The starting design was an antibody Fv that used both of its chains to grip toxin Y4kP from Paracoccaceae. What is described here as a structure or an effect on binding was predicted by computation, not measured.

Target: MTGTLPVVFSDRSRDRLRAIQGHIAFHNIRAAERVMACILAAAEMLGDHPELGMLWQNGPTRALSVPGLPYRIHYRVVRNQRIEVITVAHNRQLPPKAL

Starting design, numbered sequentially along each chain: VH: DVQLQESGPSLVKPSQTLSLTCSVTGDSISSNAWSWIRKFPGNRLEYMGYVSPSGGTSYNPSLKSRISITRDTSKNQYYLDLNSVTTEDTATYYCANYKLTYWGQGTLVTVSA VL: DIVLTQSPATLSVTPGNSVSLSCRASQSLFPNLHWYQQKSHESPRLLIKAASTLESGIPSRFSGSGSGTDFTLSINSVETEDFGMYFCQQNFVGPTTFGGGTKLEIK

Predicted starting complex, target first:
Amino acid sequence: MTGTLPVVFSDRSRDRLRAIQGHIAFHNIRAAERVMACILAAAEMLGDHPELGMLWQNGPTRALSVPGLPYRIHYRVVRNQRIEVITVAHNRQLPPKAL
Amino acid sequence: DVQLQESGPSLVKPSQTLSLTCSVTGDSISSNAWSWIRKFPGNRLEYMGYVSPSGGTSYNPSLKSRISITRDTSKNQYYLDLNSVTTEDTATYYCANYKLTYWGQGTLVTVSA
Amino acid sequence: DIVLTQSPATLSVTPGNSVSLSCRASQSLFPNLHWYQQKSHESPRLLIKAASTLESGIPSRFSGSGSGTDFTLSINSVETEDFGMYFCQQNFVGPTTFGGGTKLEIK
Repeated sequence: MTGTLPVVFSDRSRDRLRAIQGHIAFHNIRAAERVMACILAAAEMLGDHPELGMLWQNGPTRALSVPGLPYRIHYRVVRNQRIEVITVAHNRQLPPKAL
Repeated sequence: DVQLQESGPSLVKPSQTLSLTCSVTGDSISSNAWSWIRKFPGNRLEYMGYVSPSGGTSYNPSLKSRISITRDTSKNQYYLDLNSVTTEDTATYYCANYKLTYWGQGTLVTVSA
Repeated sequence: DIVLTQSPATLSVTPGNSVSLSCRASQSLFPNLHWYQQKSHESPRLLIKAASTLESGIPSRFSGSGSGTDFTLSINSVETEDFGMYFCQQNFVGPTTFGGGTKLEIK
């Protein structure tokens, strides 16, 4: 009976998700659908488990690796209010700034 | 199992405040976020807003100047106040959890002189 | 605000046949689109979350697909208990919004 926090996506995270989807869909639209579903399912888990991701570079933001994919969800917990998804990063790209 | 039940008046006069109560059983309201939704005649649904576990709120911008969602954790209830109503606010009002997986039965509120 | 346009507004079908209901978004939504059923005198019931994930307890004849702006709810071999209203809903961009609904009725 632990509570669930709302999960909210920033404009930055939505733009990043569009870019990821577009890049994959150019080559394989069904793969894009599967990847987006996995990323969003992982993000939804954060509402139930806010501390599932590890502290990123000593905080205050956290990162959750998406199982089976080369992506991380960068987010912050607004205590007892919501999860804010800040961006989604690819494991082989430069670390995101302004977290 | 979580159950939600709306209660309040079924008739409200224009310019008054529409006030509804949602009673929640099977879960603590302080542990979740809770929503209000309404369905207009003609089957159009509108999400109104939610209250978070900390008591903070998020409202549909279309209602922001008129809406207030509050709660009383000791009674396990949360509330909708919609100010300055008009006949366009006639709708069936639902309470629901944030994920919209548990809904109340809905209560029709008619705004009429 | 994101507008969700559902089509057709009404869909008449003989039980046993299959149907598809369309929801089109005014902006790209990833799989952040959900489907609800509402029968007469009942509250909405979640069927499909995140475009394609079947909610627990929902019969497998329901399925969902799509991403971007075009989403589909499919019902394979419609049963008599399936008649009613179907709504899509998004909670990804701006305030949560719902589609206008599709009425599924007996032919």

The heavy-chain loops lay along the target's N-terminal stretch, Met1 to Pro6, and reached its Asn80, Gln81 and Asp48. The light-chain loops covered a largely helical face, with Phe30 and Phe92 against a patch that included the target's Phe9, Leu17 and Met36.

The first trial was light-chain P31M, in CDR-L1, where proline had rested on target Met36, Ala37 and Leu40. With this change, the binder was expected to bind more tightly, and the variant became the parent sequence. Methionine gave up Leu40 and reached target Glu33, while light-chain Phe92 picked up Leu40. Other contacts shifted too, including loss of the heavy-chain Lys99 salt bridge, so longer reach along the helix was only one possible explanation.

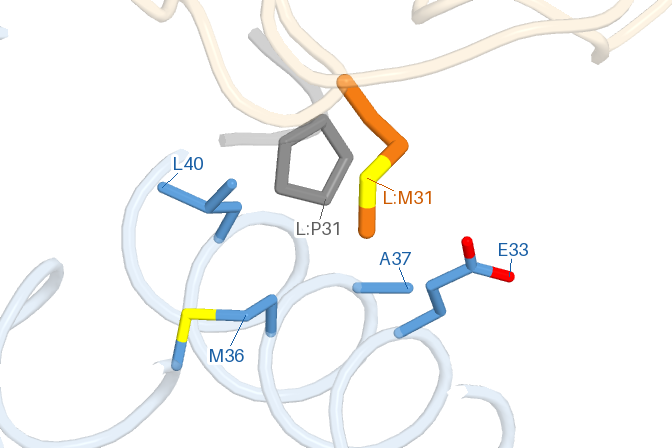
Light-chain P31M, old side chain in gray and new in orange, with target Glu33, Met36, Ala37 and Leu40 in blue. Here and below, any dashes link polar atoms that lie close in one sampled model; the text follows the consensus of the predictions, so the two can differ.

Trial 2 combined heavy-chain S54G with light-chain M31P+V93I. The serine had hydrogen-bonded to target Asn80, the methionine had lain along the Glu33 helix, and the valine had touched target Arg14. This form was predicted to outperform the parent sequence and replaced it. Proline returned to Ala37 and Leu40, isoleucine kept Arg14, and heavy-chain Ser52, Gly54 and Gly56 all gained hydrogen bonds to target Gln81. Glycine may have let CDR-H2 settle closer, though its share could not be separated from the isoleucine's.

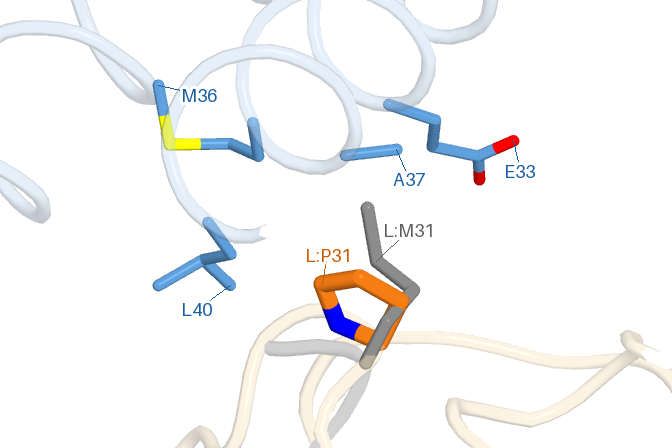
Light-chain M31P beside target Glu33, Met36, Ala37 and Leu40.

Next came heavy-chain G54L with light-chain L29K+P31L. The glycine backbone had bonded to target Asn80 and Gln81, Leu29 had no lasting contact, and the proline had touched Ala37 and Leu40. Predicted affinity fell sharply. The new leucines touched target Asn80 and Met36, and the lysine met Arg18, but heavy-chain positions 54 and 56 lost their backbone bonds. A crowded CDR-H2 turn or two neighboring positive charges could each have contributed.

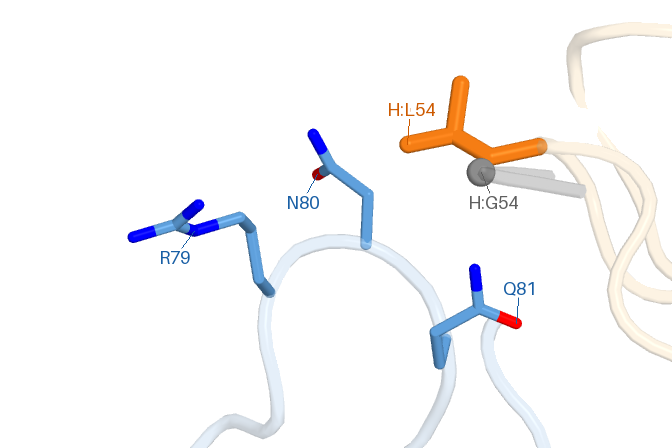
Heavy-chain G54L beside target Arg79, Asn80 and Gln81.

Heavy-chain P53K replaced a CDR-H2 proline that sat against target Leu5 and Asn80. Engineered into the parent sequence, it loosened the modelled binding. Lysine kept Leu5 but lost Asn80. A flexible, charged chain probably suited this spot less than a compact ring that also stiffened the turn.

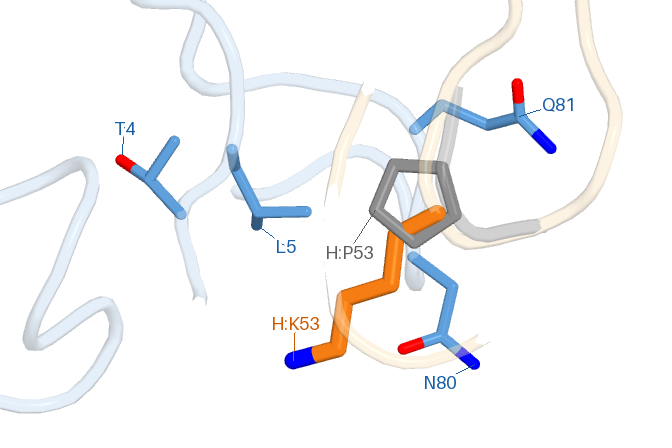
Heavy-chain P53K with target Thr4, Leu5, Asn80 and Gln81.

Heavy-chain S52A removed a hydroxyl that had hydrogen-bonded to target Gln81. The binder was expected to bind about as tightly, and the parent sequence stayed. Alanine still leaned on Gln81, suggesting that the hydrogen bond had been worth little, as is common where water can substitute.

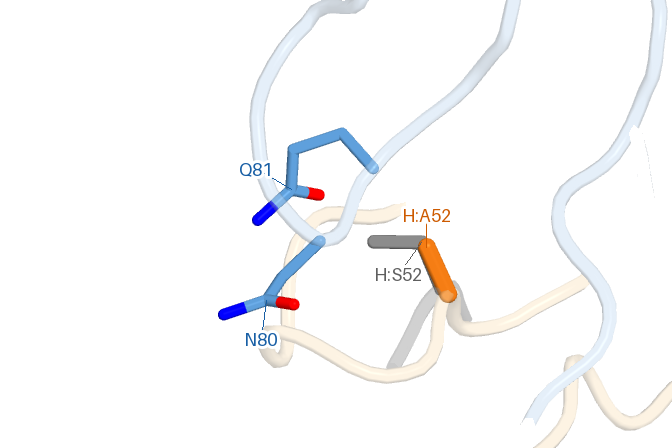
Heavy-chain S52A near target Asn80 and Gln81.

Trial 6 joined heavy-chain P53S+Y98R to light-chain F92Y+I93G. On the target, Pro53 had touched Leu5 and Asn80, Tyr98 had covered Pro6, Phe92 had met Phe9, Arg14, Leu17 and Leu40, and Ile93 had touched Arg14. The variant performed far worse in the prediction and could not be placed reliably on the target. All four changes added polarity or removed nonpolar surface, a plausible cause, but none could be singled out.

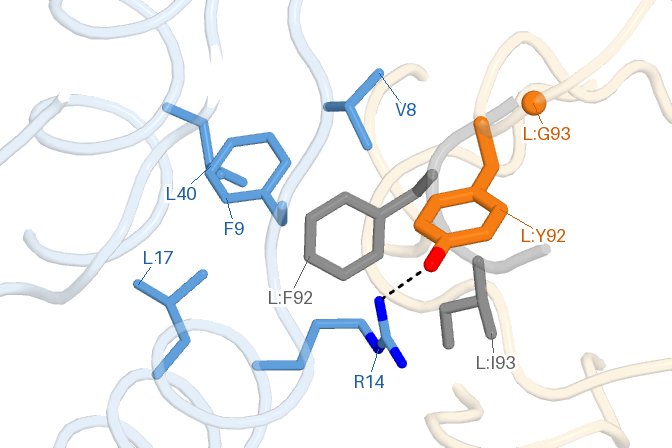
Light-chain F92Y+I93G with target Phe9, Arg14, Leu17 and Leu40.

Heavy-chain N32Y, in CDR-H1, replaced an asparagine that only grazed target Gly3 and Thr4. Predicted affinity was maintained, and the change was not kept. Tyrosine spread across the target from Met1 to Thr4, but covering a probably mobile chain end seemed to earn little.

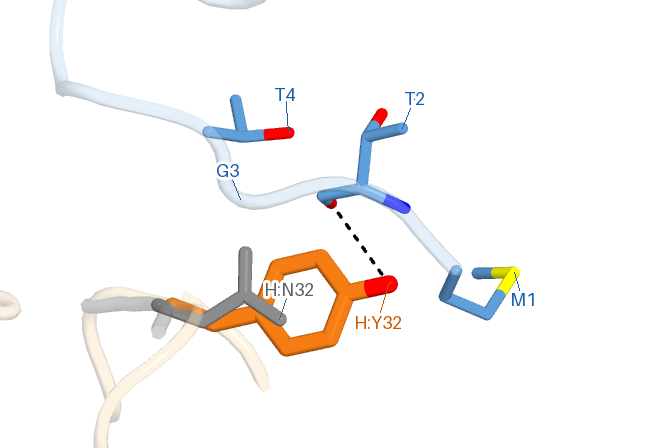
Heavy-chain N32Y along target Met1, Thr2, Gly3 and Thr4.

Heavy-chain G56V+Y98L was then paired with light-chain S28T. Gly56 had made a backbone bond to target Gln81, Tyr98 had covered Pro6, and Ser28 had brushed Gln21. Together the changes greatly weakened the computed binding. Valine touched Gln81, but both it and heavy-chain Ser52 lacked the earlier hydrogen bonds there. Leucine still met Pro6, and threonine held no contact. A disturbed turn and the loss of an aromatic face against proline were both reasonable suspects.

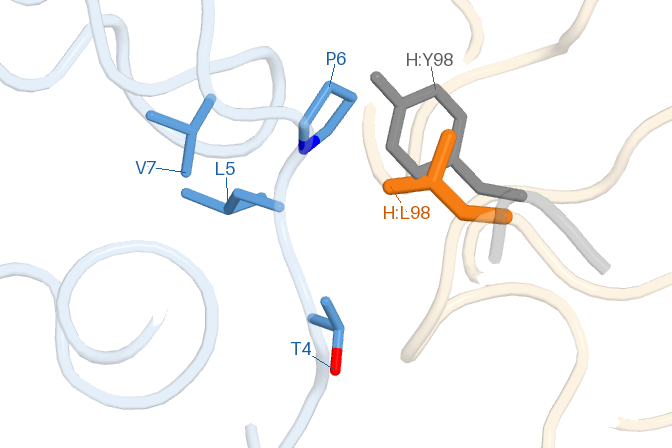
Heavy-chain Y98L with target Thr4, Leu5, Pro6 and Val7.

Trial 9 combined heavy-chain S52A+K99R with light-chain N32L+S52R. Heavy-chain Ser52 had bonded to target Gln81, and Lys99 had only just reached Glu44 and Asp48. Light-chain Asn32 had skimmed target Leu40, while that chain's Ser52 had no stable contact. The binder was expected to bind more tightly, and all four changes entered the parent sequence. Alanine stayed on Gln81, Arg99 formed salt bridges to Glu44 and Asp48, leucine packed against Leu40, and light-chain Arg52 brushed target Glu33. Better hydrophobic or charge matching could have explained the gain, since the alanine alone had been neutral.

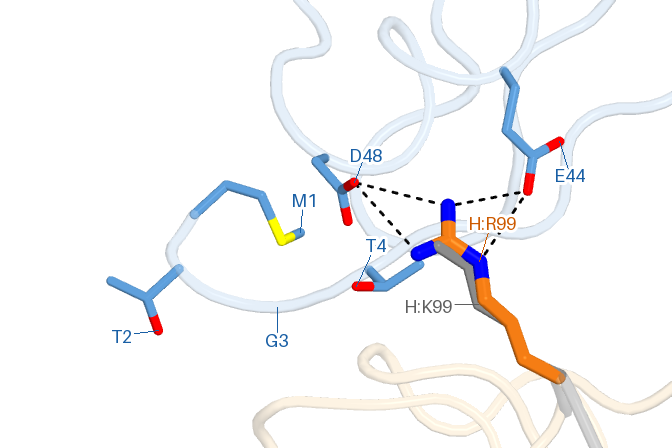
Heavy-chain K99R with target Thr4, Glu44 and Asp48.

Light-chain F92W enlarged the CDR-L3 ring that lay against target Phe9, Arg14 and Leu17. This form was predicted to perform worse than the parent sequence. Tryptophan touched the same residues, so the contacts did not explain the loss. Perhaps the site had room only for the smaller ring.

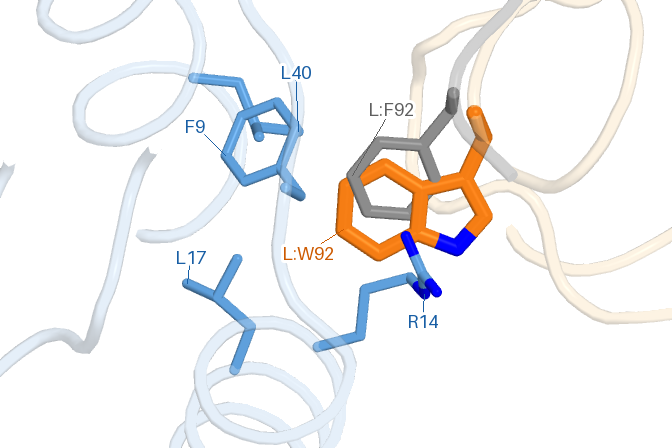
Light-chain F92W among target Phe9, Arg14, Leu17 and Leu40.

Heavy-chain N32Y was tried again, now replacing an asparagine that hydrogen-bonded to target Thr4. Modelled affinity held level, and the parent sequence stood. Tyrosine exchanged those bonds for packing on Thr2 and Thr4, apparently an even trade. Target Glu44 also switched its salt bridge from heavy-chain Arg99 to light-chain Lys49.

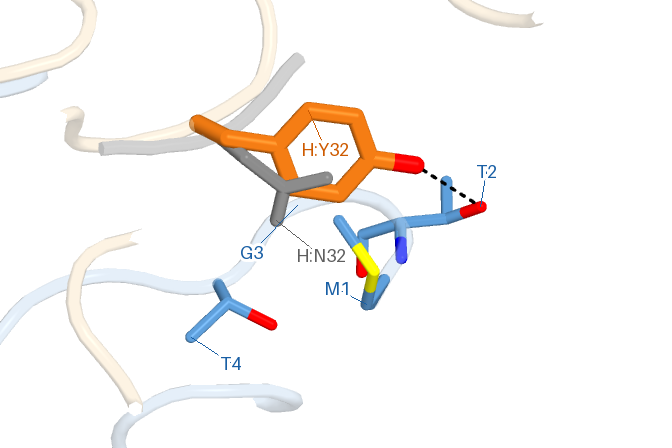
Heavy-chain N32Y beside target Thr2, Gly3 and Thr4.

Heavy-chain T57A altered a CDR-H2 residue with no regular target contact. It preserved the predicted binding and was not adopted. Alanine likewise stayed clear of the target, which presumably explained the indifference. A bridge between light-chain Lys49 and target Glu44 appeared without evident benefit.

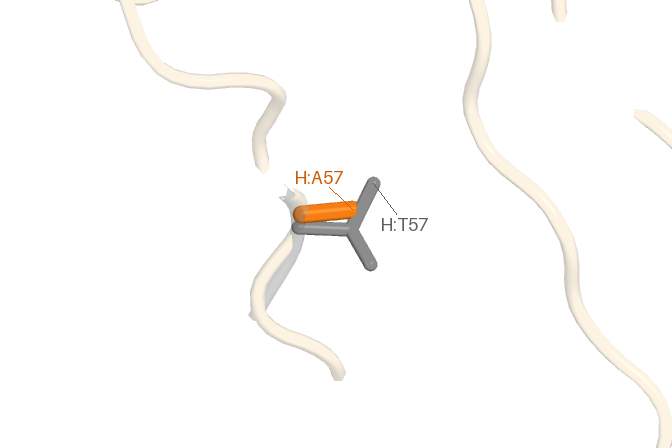
Heavy-chain T57A, with no target residue near enough to draw.

Trial 13 was heavy-chain A52L+P53L+G56S+Y98N. Ala52 and Gly56 had met target Gln81, Pro53 had rested on Leu5, and Tyr98 on Pro6. The binder was expected to bind far less tightly, and no trustworthy arrangement of the complex emerged. Added bulk in CDR-H2 and removal of the ring over Pro6 may together have undone the heavy-chain grip.

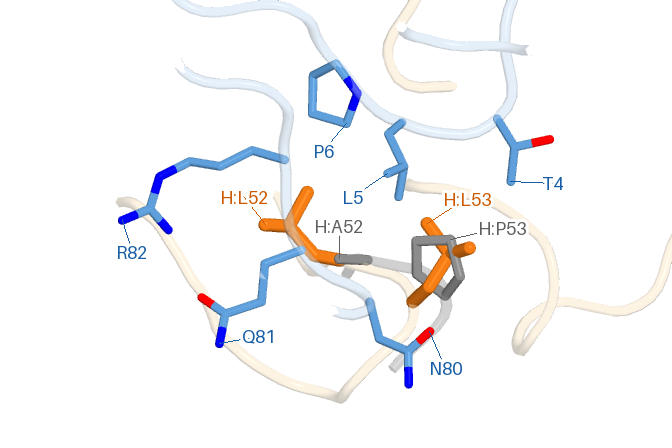
Heavy-chain A52L+P53L with target Leu5, Pro6, Asn80 and Gln81.

Heavy-chain N32T+G56H+Y98V came next, with light-chain F92W. The old heavy-chain residues had contacted target Thr4, Gln81 and Pro6 respectively, and Phe92 had occupied its site by Phe9 and Leu17. The computed performance was far below that of the parent sequence. Yet each replacement still reached those partners, histidine even hydrogen-bonding to Gln81, although light-chain Ile93 lost target Arg14. Tryptophan had been unfavorable alone, and the contacts offered little explanation for the rest.

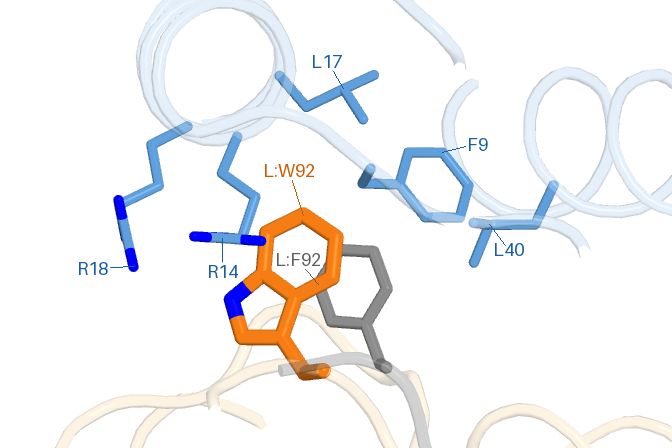
Light-chain F92W with target Phe9, Arg14, Leu17, Arg18 and Leu40.

Trial 15 put heavy-chain Y50W+A52V+G56N with light-chain F30R. Tyr50 had touched target Pro6, Ala52 and Gly56 had met Gln81, and Phe30 had spanned Leu17, Arg18, Gln21, Met36 and Leu40. Predicted affinity worsened greatly, and the binder's position became uncertain. Arginine would be a poor match for that mostly hydrophobic patch beside Arg18, but the enlarged heavy-chain residues might have mattered as much.

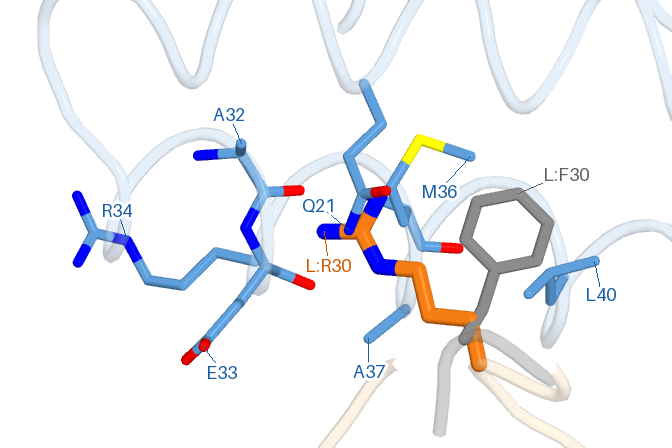
Light-chain F30R, overlaid on the parent sequence's pose, with target Gln21, Glu33, Met36, Ala37 and Leu40.

Heavy-chain G55L+Y98F was combined with light-chain L32Y. Gly55 had lightly touched target Gln81, Tyr98 had covered Pro6, and Leu32 had sat on Leu40. The combination loosened the modelled binding severely. The replacements kept the same partners, heavy-chain Gly54 gained a bond to Gln81, and Arg99 lost its bridge to target Glu44. These modest shifts hardly accounted for the drop; strain in the turn or crowding at Leu40 was possible.

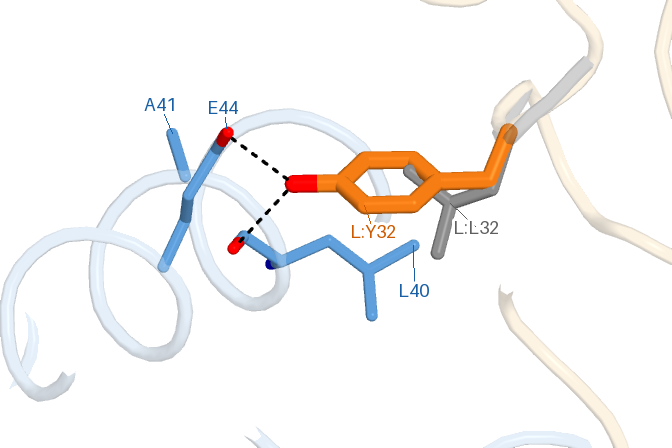
Light-chain L32Y beside target Leu40, Ala41 and Glu44.

Heavy-chain R99K reverted the CDR-H3 arginine that bridged target Glu44 and Asp48. The binder was expected to bind just as tightly, and arginine was retained. Lysine kept the Asp48 bridge and touched target Thr4, so either positive side chain seemed adequate. By inference, the gain in trial 9 owed more to light-chain N32L, S52R or both, which were never tried separately.

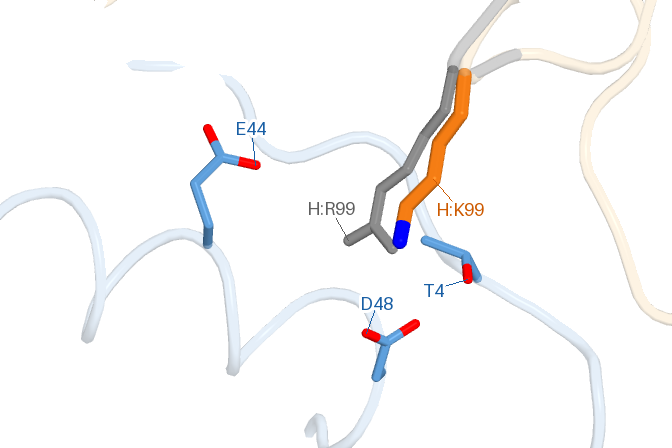
Heavy-chain R99K with target Thr4, Glu44 and Asp48.

The best design overall was the one from trial 9, carrying heavy-chain S52A+S54G+K99R and light-chain N32L+S52R+V93I. It was predicted to bind far better than the starting design, with a confidently modelled interface.

Final design: VH: DVQLQESGPSLVKPSQTLSLTCSVTGDSISSNAWSWIRKFPGNRLEYMGYVAPGGGTSYNPSLKSRISITRDTSKNQYYLDLNSVTTEDTATYYCANYRLTYWGQGTLVTVSA VL: DIVLTQSPATLSVTPGNSVSLSCRASQSLFPLLHWYQQKSHESPRLLIKAARTLESGIPSRFSGSGSGTDFTLSINSVETEDFGMYFCQQNFIGPTTFGGGTKLEIK

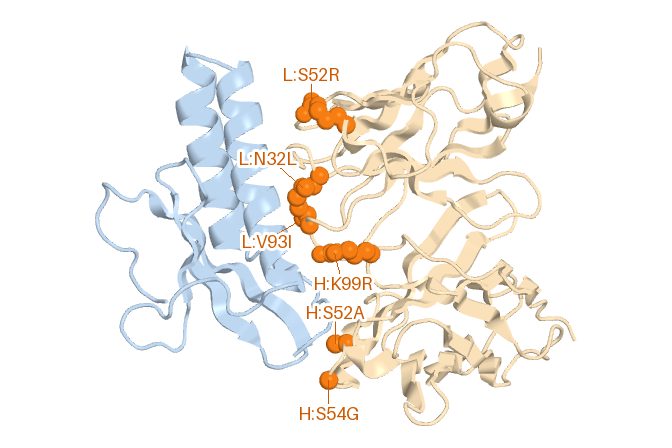
The whole final complex, with the target in pale blue, the binder in pale orange and side chains that differ from the start as orange spheres.

On the target's helical face, the predictions favored well-fitted hydrophobic side chains: light-chain Phe30 across Leu17 and Met36, Pro31 and Leu32 on Leu40, Ile93 against Arg14, and phenylalanine rather than tryptophan at 92. Along the target's N-terminal stretch, the best design kept backbone bonds from heavy-chain Ser31, proline at 53 on Leu5, and tyrosines at 50 and 98 on Pro6. Beside target Asn80 and Gln81, the predictions favored a compact CDR-H2, with serine or alanine at 52 and glycines at 54 to 56. Either arginine or lysine at heavy-chain 99 suited the acidic site at Asp48, while the changes tried singly at heavy-chain 32 and 57 made little difference.

The things to avoid were lysine at heavy-chain 53, the larger ring at light-chain 92 and, more tentatively, replacing the CDR-H2 glycines, heavy-chain Tyr98 or light-chain Phe30. Every such replacement came with a large predicted loss, but always alongside other changes.